# A nanobody against a Microvirga monooxygenase

A glutamate lay at the centre of this site, on a loop between a helix and a strand of the target, the antibiotic biosynthesis monooxygenase from Microvirga. All structures and binding outcomes described here were computed, not measured.

Target sequence: MYVVIRKFSNMRSVPEAARRAESGIGQILRQSPGFQSYHVFDCGNGAGGSITLFDSREAALAANEKALAWVRASLADLIQGEPEITAGEVLAAVKP

Starting nanobody: QVQLQESGGGLVQAGGSLRLSCAASGNTFGFYSMGWYRQAPGKERELVAGINFLDRTNYADSVKGRFTISRDNAKNTVYLQMNSLKPEDTAVYYCAVRVRTLATGGRPYIYWGQGTQVTVSS

In silico complex, binder last:
Amino acid sequence: MYVVIRKFSNMRSVPEAARRAESGIGQILRQSPGFQSYHVFDCGNGAGGSITLFDSREAALAANEKALAWVRASLADLIQGEPEITAGEVLAAVKP
Amino acid sequence: QVQLQESGGGLVQAGGSLRLSCAASGNTFGFYSMGWYRQAPGKERELVAGINFLDRTNYADSVKGRFTISRDNAKNTVYLQMNSLKPEDTAVYYCAVRVRTLATGGRPYIYWGQGTQVTVSS
């Protein structure tokens, strides 16, 4: 299982970005091969981002390309530039 | 892990035009900004033109109005249209991409192409 975290700084409105993402890219990713979960988070002070979990590295990379294309098309008015990306293999997962 | 393939360099007379291309392949995970740099003999490498994640462009003062950067996101390719070329534009032109990954702790890495020679004769 593979995680990708996209973090933006200096966003104009993290809550508005989250609303768009939930109805937009979130629904697209849910239909993508290997989808496990998608979360959008707010760090405060104009910082926020998203987390994707997919079954494999290949699925996570493909999903990341979809997410970035969607961000360019749908969040350009809310962001200042590229996100920072943190990515890696999931070594442990605990769920309810 | 990123491979950059430049093309379009060569010899051209002053006043002429060239179009440089740079295709990025391999693991393009996390790469967002692309640009062109140049290095003339005895000079430091300098930024010529850049294009960021949102397709915003920036240019060196010496090329503004003559050079245009663009990209094709579907092909992961960046272009440099060079018009009204001058002998002082003679240099090796390098494609560069900036990447932010876990391996860098979120800090940008820059990948460089091998360079393509542009020679402008008078």

Numbering is sequential along each chain. That glutamate, target E82, initially formed salt bridges with binder R98 and R100 in CDR3. CDR2 lay against the target's helix and loop, while CDR1 reached both helix and strand. Each step made replacements in the parent, meaning the best binder so far.

## F53->N/L54->M/L102->Y

In CDR2, F53 packed against target L68, V71, R72 and G81 to P83, and L54 against A76 and I79. In CDR3, L102 made a backbone hydrogen bond with target I85. In a word, predicted binding was worse. No reliable pose emerged. Exchanging a broad ring for a small amide may have cost packing, but the replacements could not be separated.

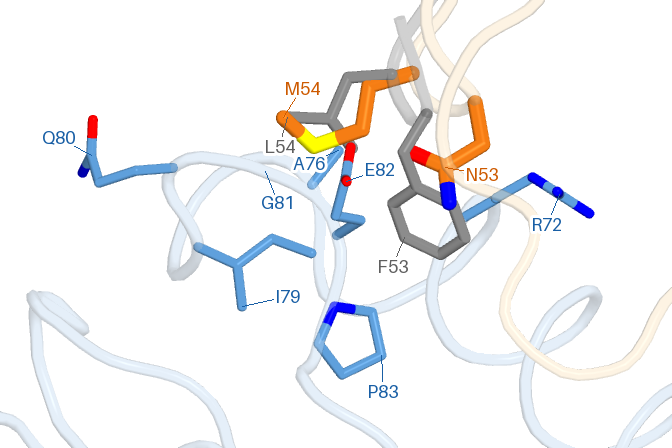
F53->N/L54->M laid onto the parent's pose near target R72, A76 and I79 to P83, with old side chains gray, new ones orange and target residues blue. Here and below, any dashes link polar atoms that lie close in one sampled model; the text follows the consensus of the predictions, so the two can differ.

## N27->Q/L54->E

N27 in CDR1 grazed target R57 and L61, while L54 rested on A76 and I79. Against the parent, this variant likely lost on binding. Its placement was uncertain, though a carboxylate would plausibly suit that nonpolar patch poorly.

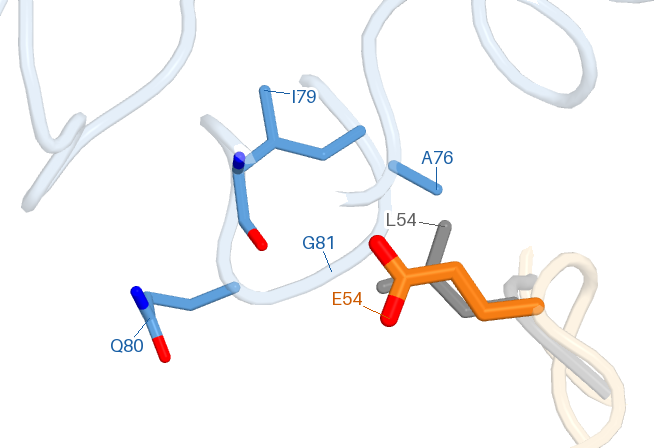
L54->E laid onto the parent's pose beside target A76 and I79 to G81.

## G30->N/S33->A/T101->I

G30 in CDR1 and T101 in CDR3 only brushed target I85, and S33 had no steady partner. The computed result was a gain in binding, and the variant became the parent. N30 skimmed target E65, L68 and R72, A33 skimmed E82, and I101 held no contact. Binder L54 gained target Q80 and G81, while F29 lost L61 and A87, and F53 lost P83. These mixed shifts did not explain the gain.

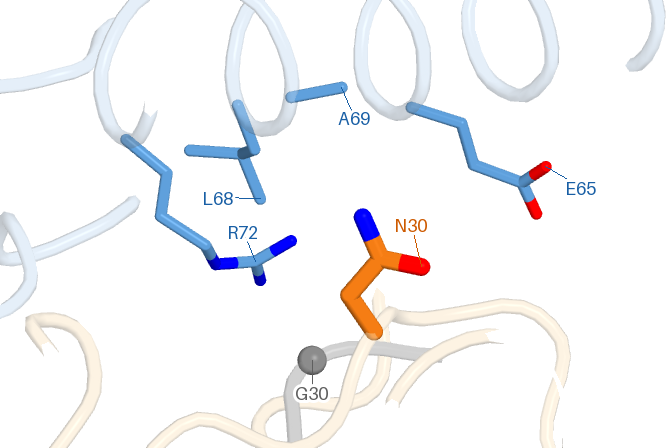
G30->N near target E65, L68, A69 and R72, with the old binder laid onto the new pose.

## F29->L/Y32->G/D55->G

In this parent, F29 in CDR1 and D55 in CDR2 had no steady contacts, while Y32 packed on target L68, E82 and I85. The modelled interface was plausibly more stable, and all three replacements were kept.

L29 packed on target L61 and I85 and made a backbone hydrogen bond to N64. G32 only grazed E82, and G55 stayed clear. Binder N30 now covered target L68 and I85, and F53 regained P83, though L54 lost Q80 and G81. Trimming two aromatic side chains may have let CDR1 settle between helix and strand.

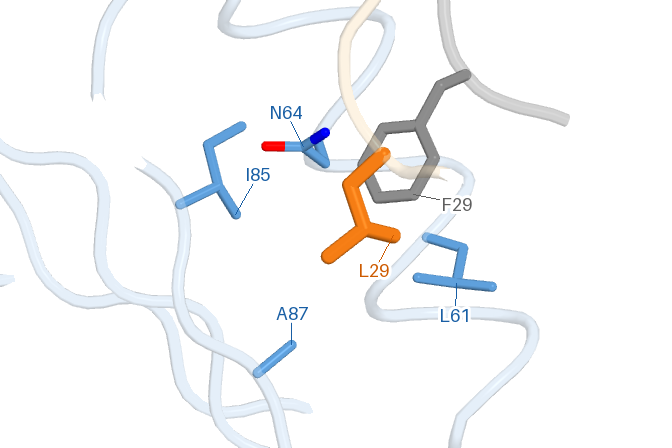
F29->L among target L61, N64, I85 and A87.

## N30->G/N58->K

N30 packed on target L68 and I85 and hydrogen-bonded to the P83 backbone. N58 in CDR2 had no steady partner. The prediction, in a word, was better, and this became the parent. Neither new residue held a contact, but binder R100 gained a backbone hydrogen bond with target I85. Restoring glycine may have made room for CDR3 to pair with the strand.

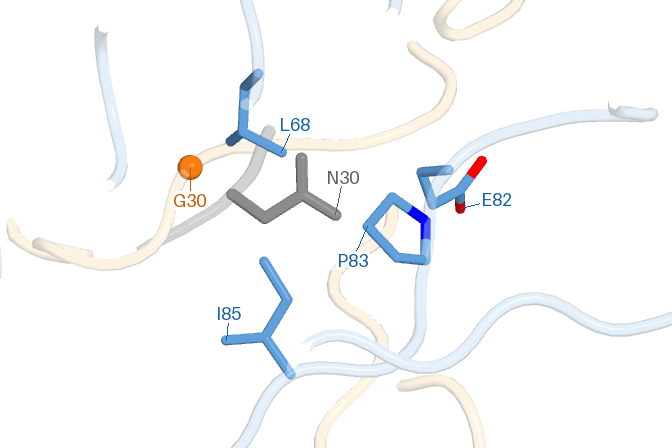
N30->G near target L68, E82, P83 and I85.

## F53->M/R98->Q/L102->W

F53 spanned target L68, R72 and G81 to P83, R98 paired with E82, and L102 bonded to the I85 backbone. The variant likely lost to the parent on binding by a wide margin. No dependable pose was found. A ring and a positive charge had been removed while bulk was added, and any of these could have been responsible.

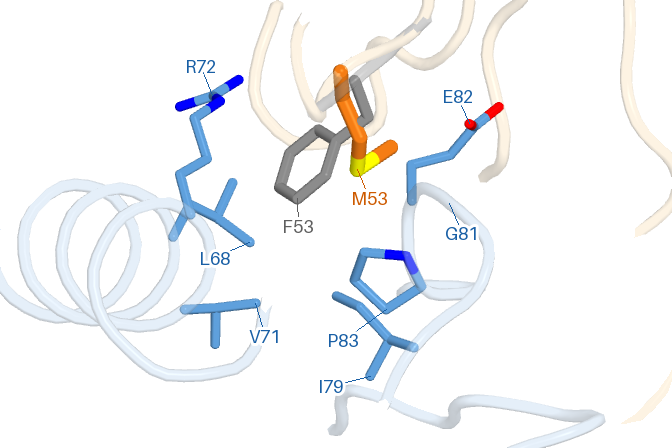
F53->M laid onto the parent's pose among target L68, V71, R72 and G81 to P83.

## T28->I/F53->K

T28 in CDR1 packed on target L61, and F53 lay between the helix and loop. The computed result was a large loss in binding, with no settled pose. Lysine lacks the flat packing face of phenylalanine and may also have been repelled by target R72.

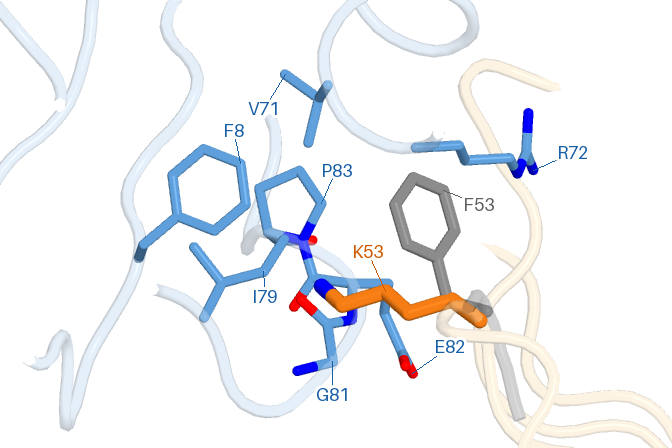
F53->K laid onto the parent's pose near target F8, V71, R72, I79 and E82.

## F53->M/A103->T

F53 again started in its helix and loop pocket, while A103 in CDR3 had no steady contact. The modelled interface was plausibly far less stable, and the pose was unresolved. Because A103 contributed no packing, the missing ring was the likelier cause. A flexible hydrophobic chain seemed a poor substitute.

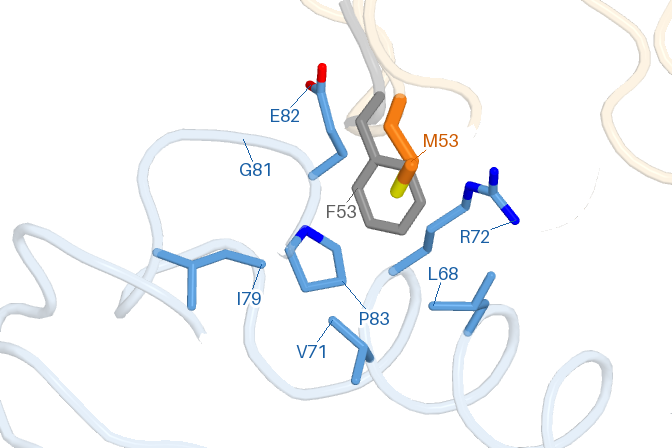
F53->M laid onto the parent's pose near target L68, R72, I79 and P83.

## V99->I/R107->K

Neither of these CDR3 residues touched the target steadily. Predicted binding was, in a word, better, and both replacements were carried forward. The new side chains also stayed clear. However, binder R100 traded its salt bridge with target E84 for one with E82, and L102 gained packing on I5. The benefit was probably indirect, through the shape of CDR3.

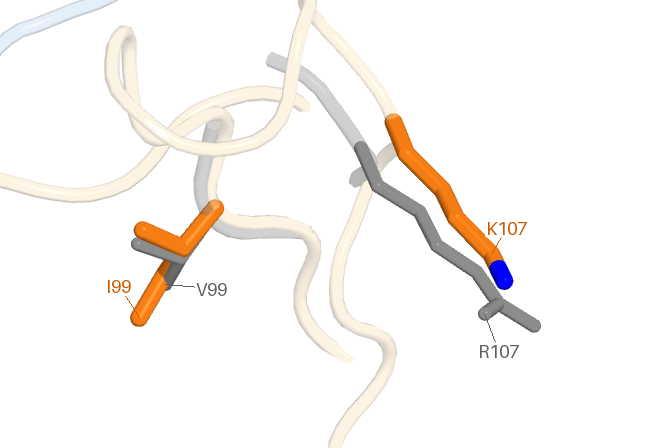
V99->I/R107->K, with no target residue close enough to be drawn.

## L29->F/L102->Y

L29 packed on target I85 and A87 and bonded through its backbone to N64. L102 lay across target I5, K7 and E84 to T86. Against the parent, the pair likely lost on binding.

F29 kept the leucine's contacts and added target Y2, V4, L61 and N64. Y102 added a backbone bond to A87 but packed only on E84 and T86. The extra contacts brought no net benefit, perhaps because the leucine's fit against I5, K7 and I85 mattered more.

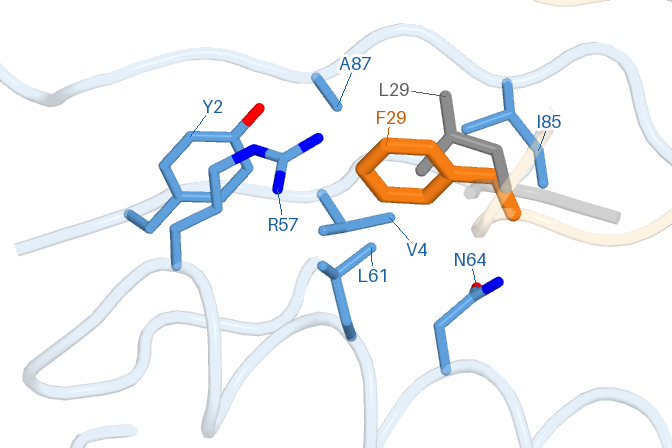
L29->F among target Y2, V4, L61, N64, I85 and A87.

## L29->V/R100->N/L102->R

L29 touched target N64, I85 and A87, R100 formed a salt bridge with E82, and L102 bridged two target strands. Computed binding fell far below the parent's. V29 lost its contacts and N100 lost E82. R102 formed a salt bridge with target E84, and both CDR3 backbone bonds to I85 survived. The new charge pair apparently could not repay the lost packing and E82 bridge.

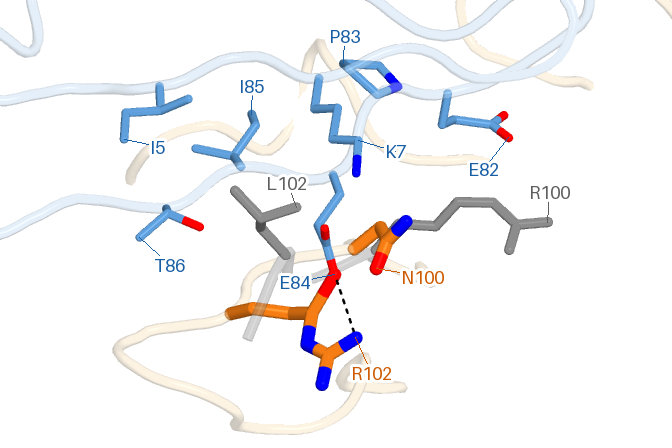
L102->R/R100->N beside target I5, K7 and E82 to T86.

## G32->P/R98->K/L102->Y

G32 grazed target E82, R98 paired with it, and L102 covered the strands around I5 and I85. The predicted interface was much less stable. P32 and K98 held no contacts, and Y102 kept only the backbone bond to I85. Lysine retained the charge but may have lacked arginine's reach, and proline may have distorted CDR1.

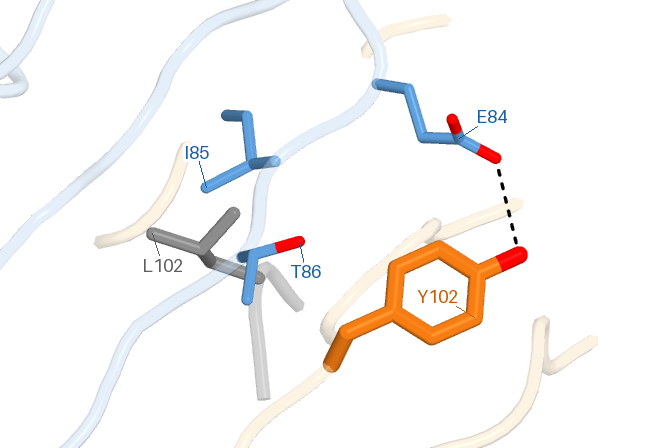
L102->Y near target E84, I85 and T86, with the old binder laid onto the new pose.

## L29->V/L54->F

L29 sat against target I85 and A87, and L54 against A76 and I79. In short, predicted binding was far worse. V29 kept I85 and the N64 bond but lost A87, while F54 spread onto target V71, R72 and Q80. Binder F53 lost target G81, and R100 lost its backbone bond with I85. The larger ring may have shifted the binder, or valine may have been too short.

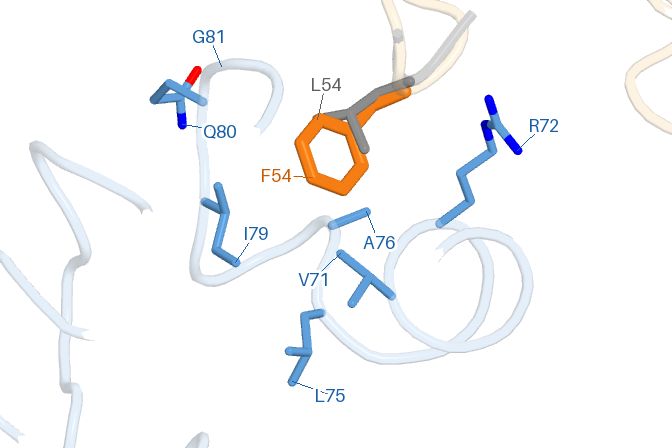
L54->F among target V71, R72, A76, I79 and Q80.

## L29->F/G30->F/L102->Y

L29 and L102 both packed on target I85, among other partners, while G30 had no steady contact. The variant likely lost heavily to the parent on binding. F30 packed on target L68, E82, P83 and I85, but F29 merely brushed E65 and Y102 kept only T86. Binder R100 lost its E82 salt bridge. The added rings plausibly crowded both loops out of position.

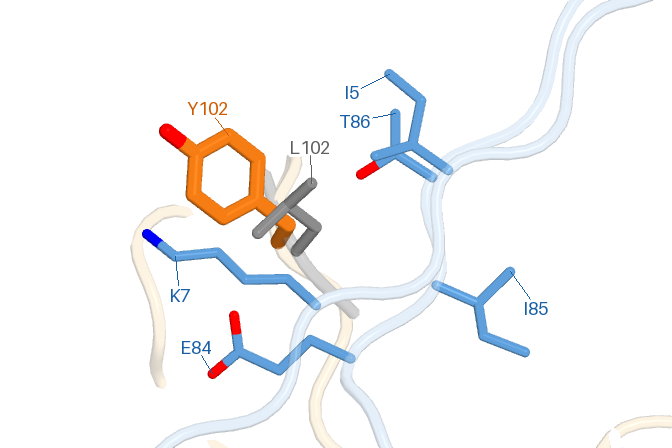
L102->Y beside target I5, K7 and E84 to T86.

## R56->V/G105->N

R56 in CDR2 hydrogen-bonded to the backbone of target A76, and G105 in CDR3 skimmed E84. The computed outcome was a large loss in binding. V56, with no side-chain donor, made no contact, and N105 grazed target I85 to A87. Binder R100 regained its E84 bridge, but L102 left I5 and K7, suggesting that CDR3 had changed shape.

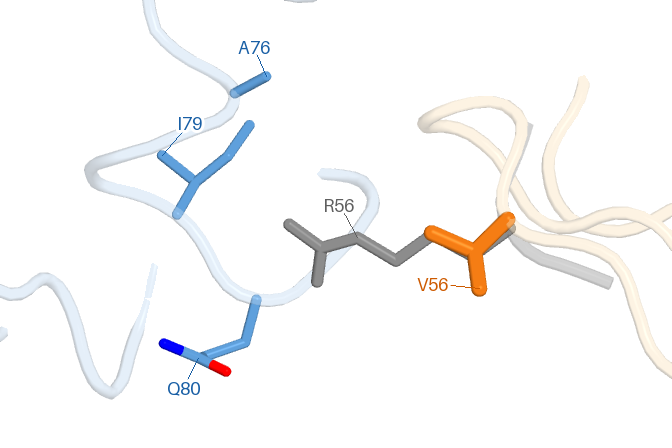
R56->V near target A76, I79 and Q80.

## F53->L/R98->V/L102->H

F53 filled the pocket by target L68 and R72, R98 paired with E82, and L102 packed across the strands. The modelled interface was plausibly far less stable. No trustworthy pose remained, and with three well-connected residues changed together, the loss could not be assigned to one.

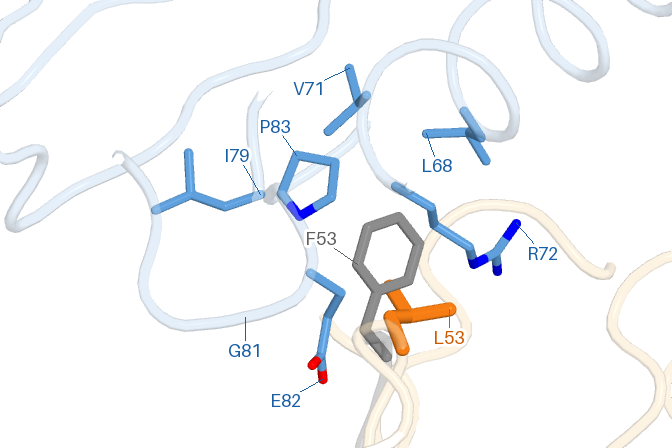
F53->L laid onto the parent's pose among target L68, V71, R72 and G81 to P83.

## L29->Q/L102->N

Both leucines packed on target I85, with L29 also reaching A87 and L102 reaching I5, K7, E84 and T86. Put briefly, predicted binding was much worse. Q29 moved to target L61 and hydrogen-bonded to E65. N102 kept only E84 and the I85 backbone bond. Polar amides were probably poor cover for this largely nonpolar surface.

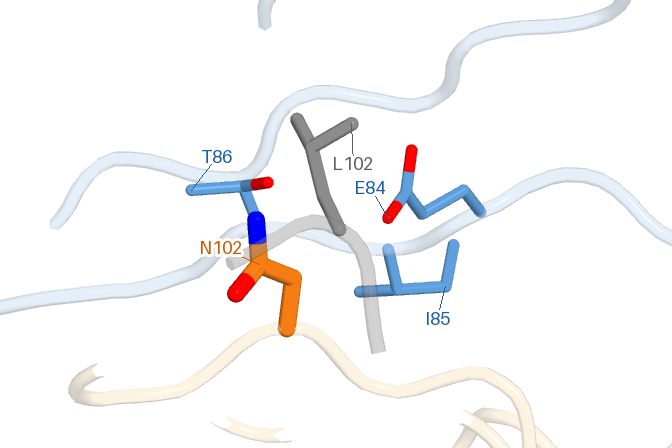
L102->N near target E84, I85 and T86, with the old binder laid onto the new pose.

## A33->Y/G105->N

A33 lightly touched target E82, and G105 lightly touched E84. Against the parent, this pair likely lost by a large margin. Y33 still only grazed E82, and N105 had no steady partner. Binder L102 again left target I5 and K7. That happened in both N105 variants, so glycine may have permitted a turn that positioned the leucine.

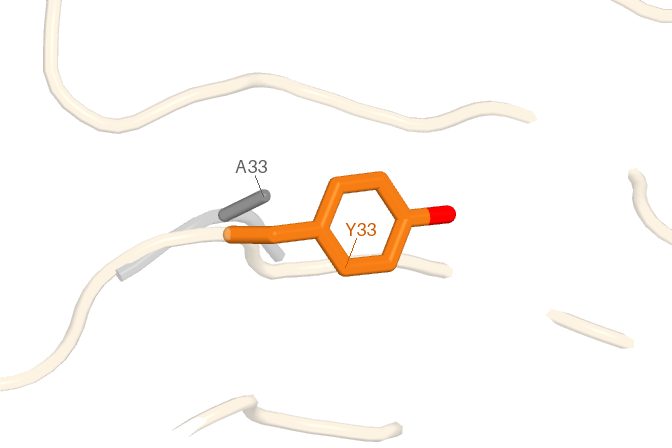
A33->Y, with no target residue close enough to be drawn.

## R98->Y/I101->Y/L102->K

R98 paired with target E82, I101 brushed E84 and I85, and L102 spanned the strands. Computed binding dropped far below the parent's. Y98 made no contact, Y101 grazed I85, and K102 kept only its backbone bond. Binder R100 also lost its E82 bridge. Backbone pairing was apparently insufficient without the surrounding charge pairs and packing.

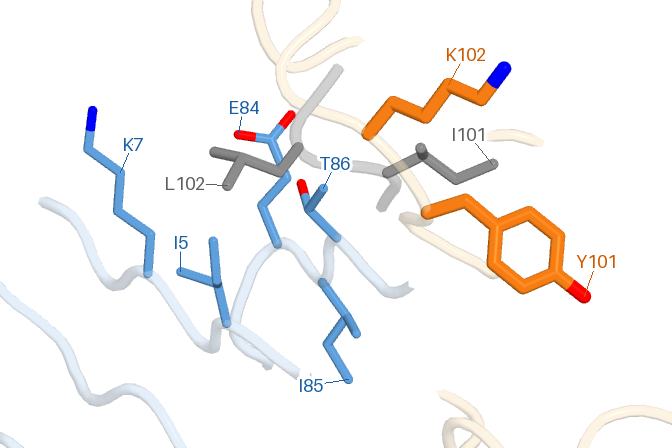
L102->K/I101->Y beside target I5, K7 and E84 to T86.

## The best design and what the target wanted

The best design came from the V99->I/R107->K step. It had a confidently modelled interface and was predicted to bind far better than the start. It carried F29->L/Y32->G/S33->A/D55->G/N58->K/V99->I/T101->I/R107->K, with position 30 back at glycine.

Final nanobody: QVQLQESGGGLVQAGGSLRLSCAASGNTLGFGAMGWYRQAPGKERELVAGINFLGRTKYADSVKGRFTISRDNAKNTVYLQMNSLKPEDTAVYYCAVRIRILATGGKPYIYWGQGTQVTVSS

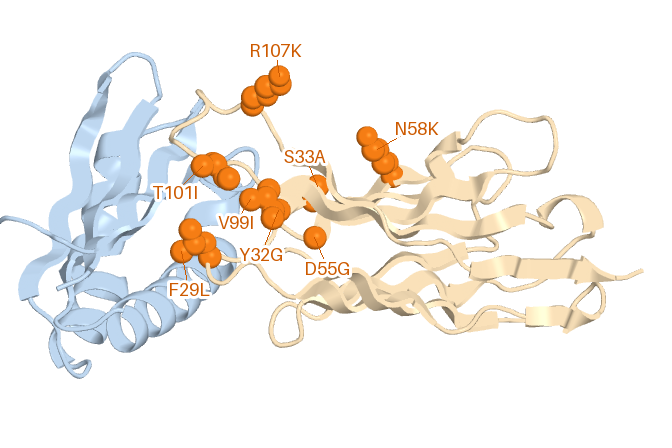
The final complex, with the target pale blue, the binder pale orange and side chains that differ from the start as orange spheres.

Every step combined replacements, so single-position preferences remained inferences. In CDR2, the predictions favored phenylalanine at 53, between target L68, R72 and the G81 to P83 loop; every variant without it lacked a reliable pose. They also favored leucine at 54 on target A76 and I79, and arginine at 56 bonding to the A76 backbone.

In CDR3, they favored arginines at 98 and 100 around target E82, and backbone bonds from 100 and 102 to target I85. Leucine at 102, reaching target I5 and K7, fared best, as all variants with aromatic, polar or charged substitutes ranked lower. In CDR1, the preference was leucine at 29 against target I85 and A87, with small residues at 30, 32 and 33.

The predictions argued against adding bulk to that stretch of CDR1, replacing glycine 105 with asparagine, giving up the E82 salt bridges, or trading the leucines' nonpolar packing for new polar contacts.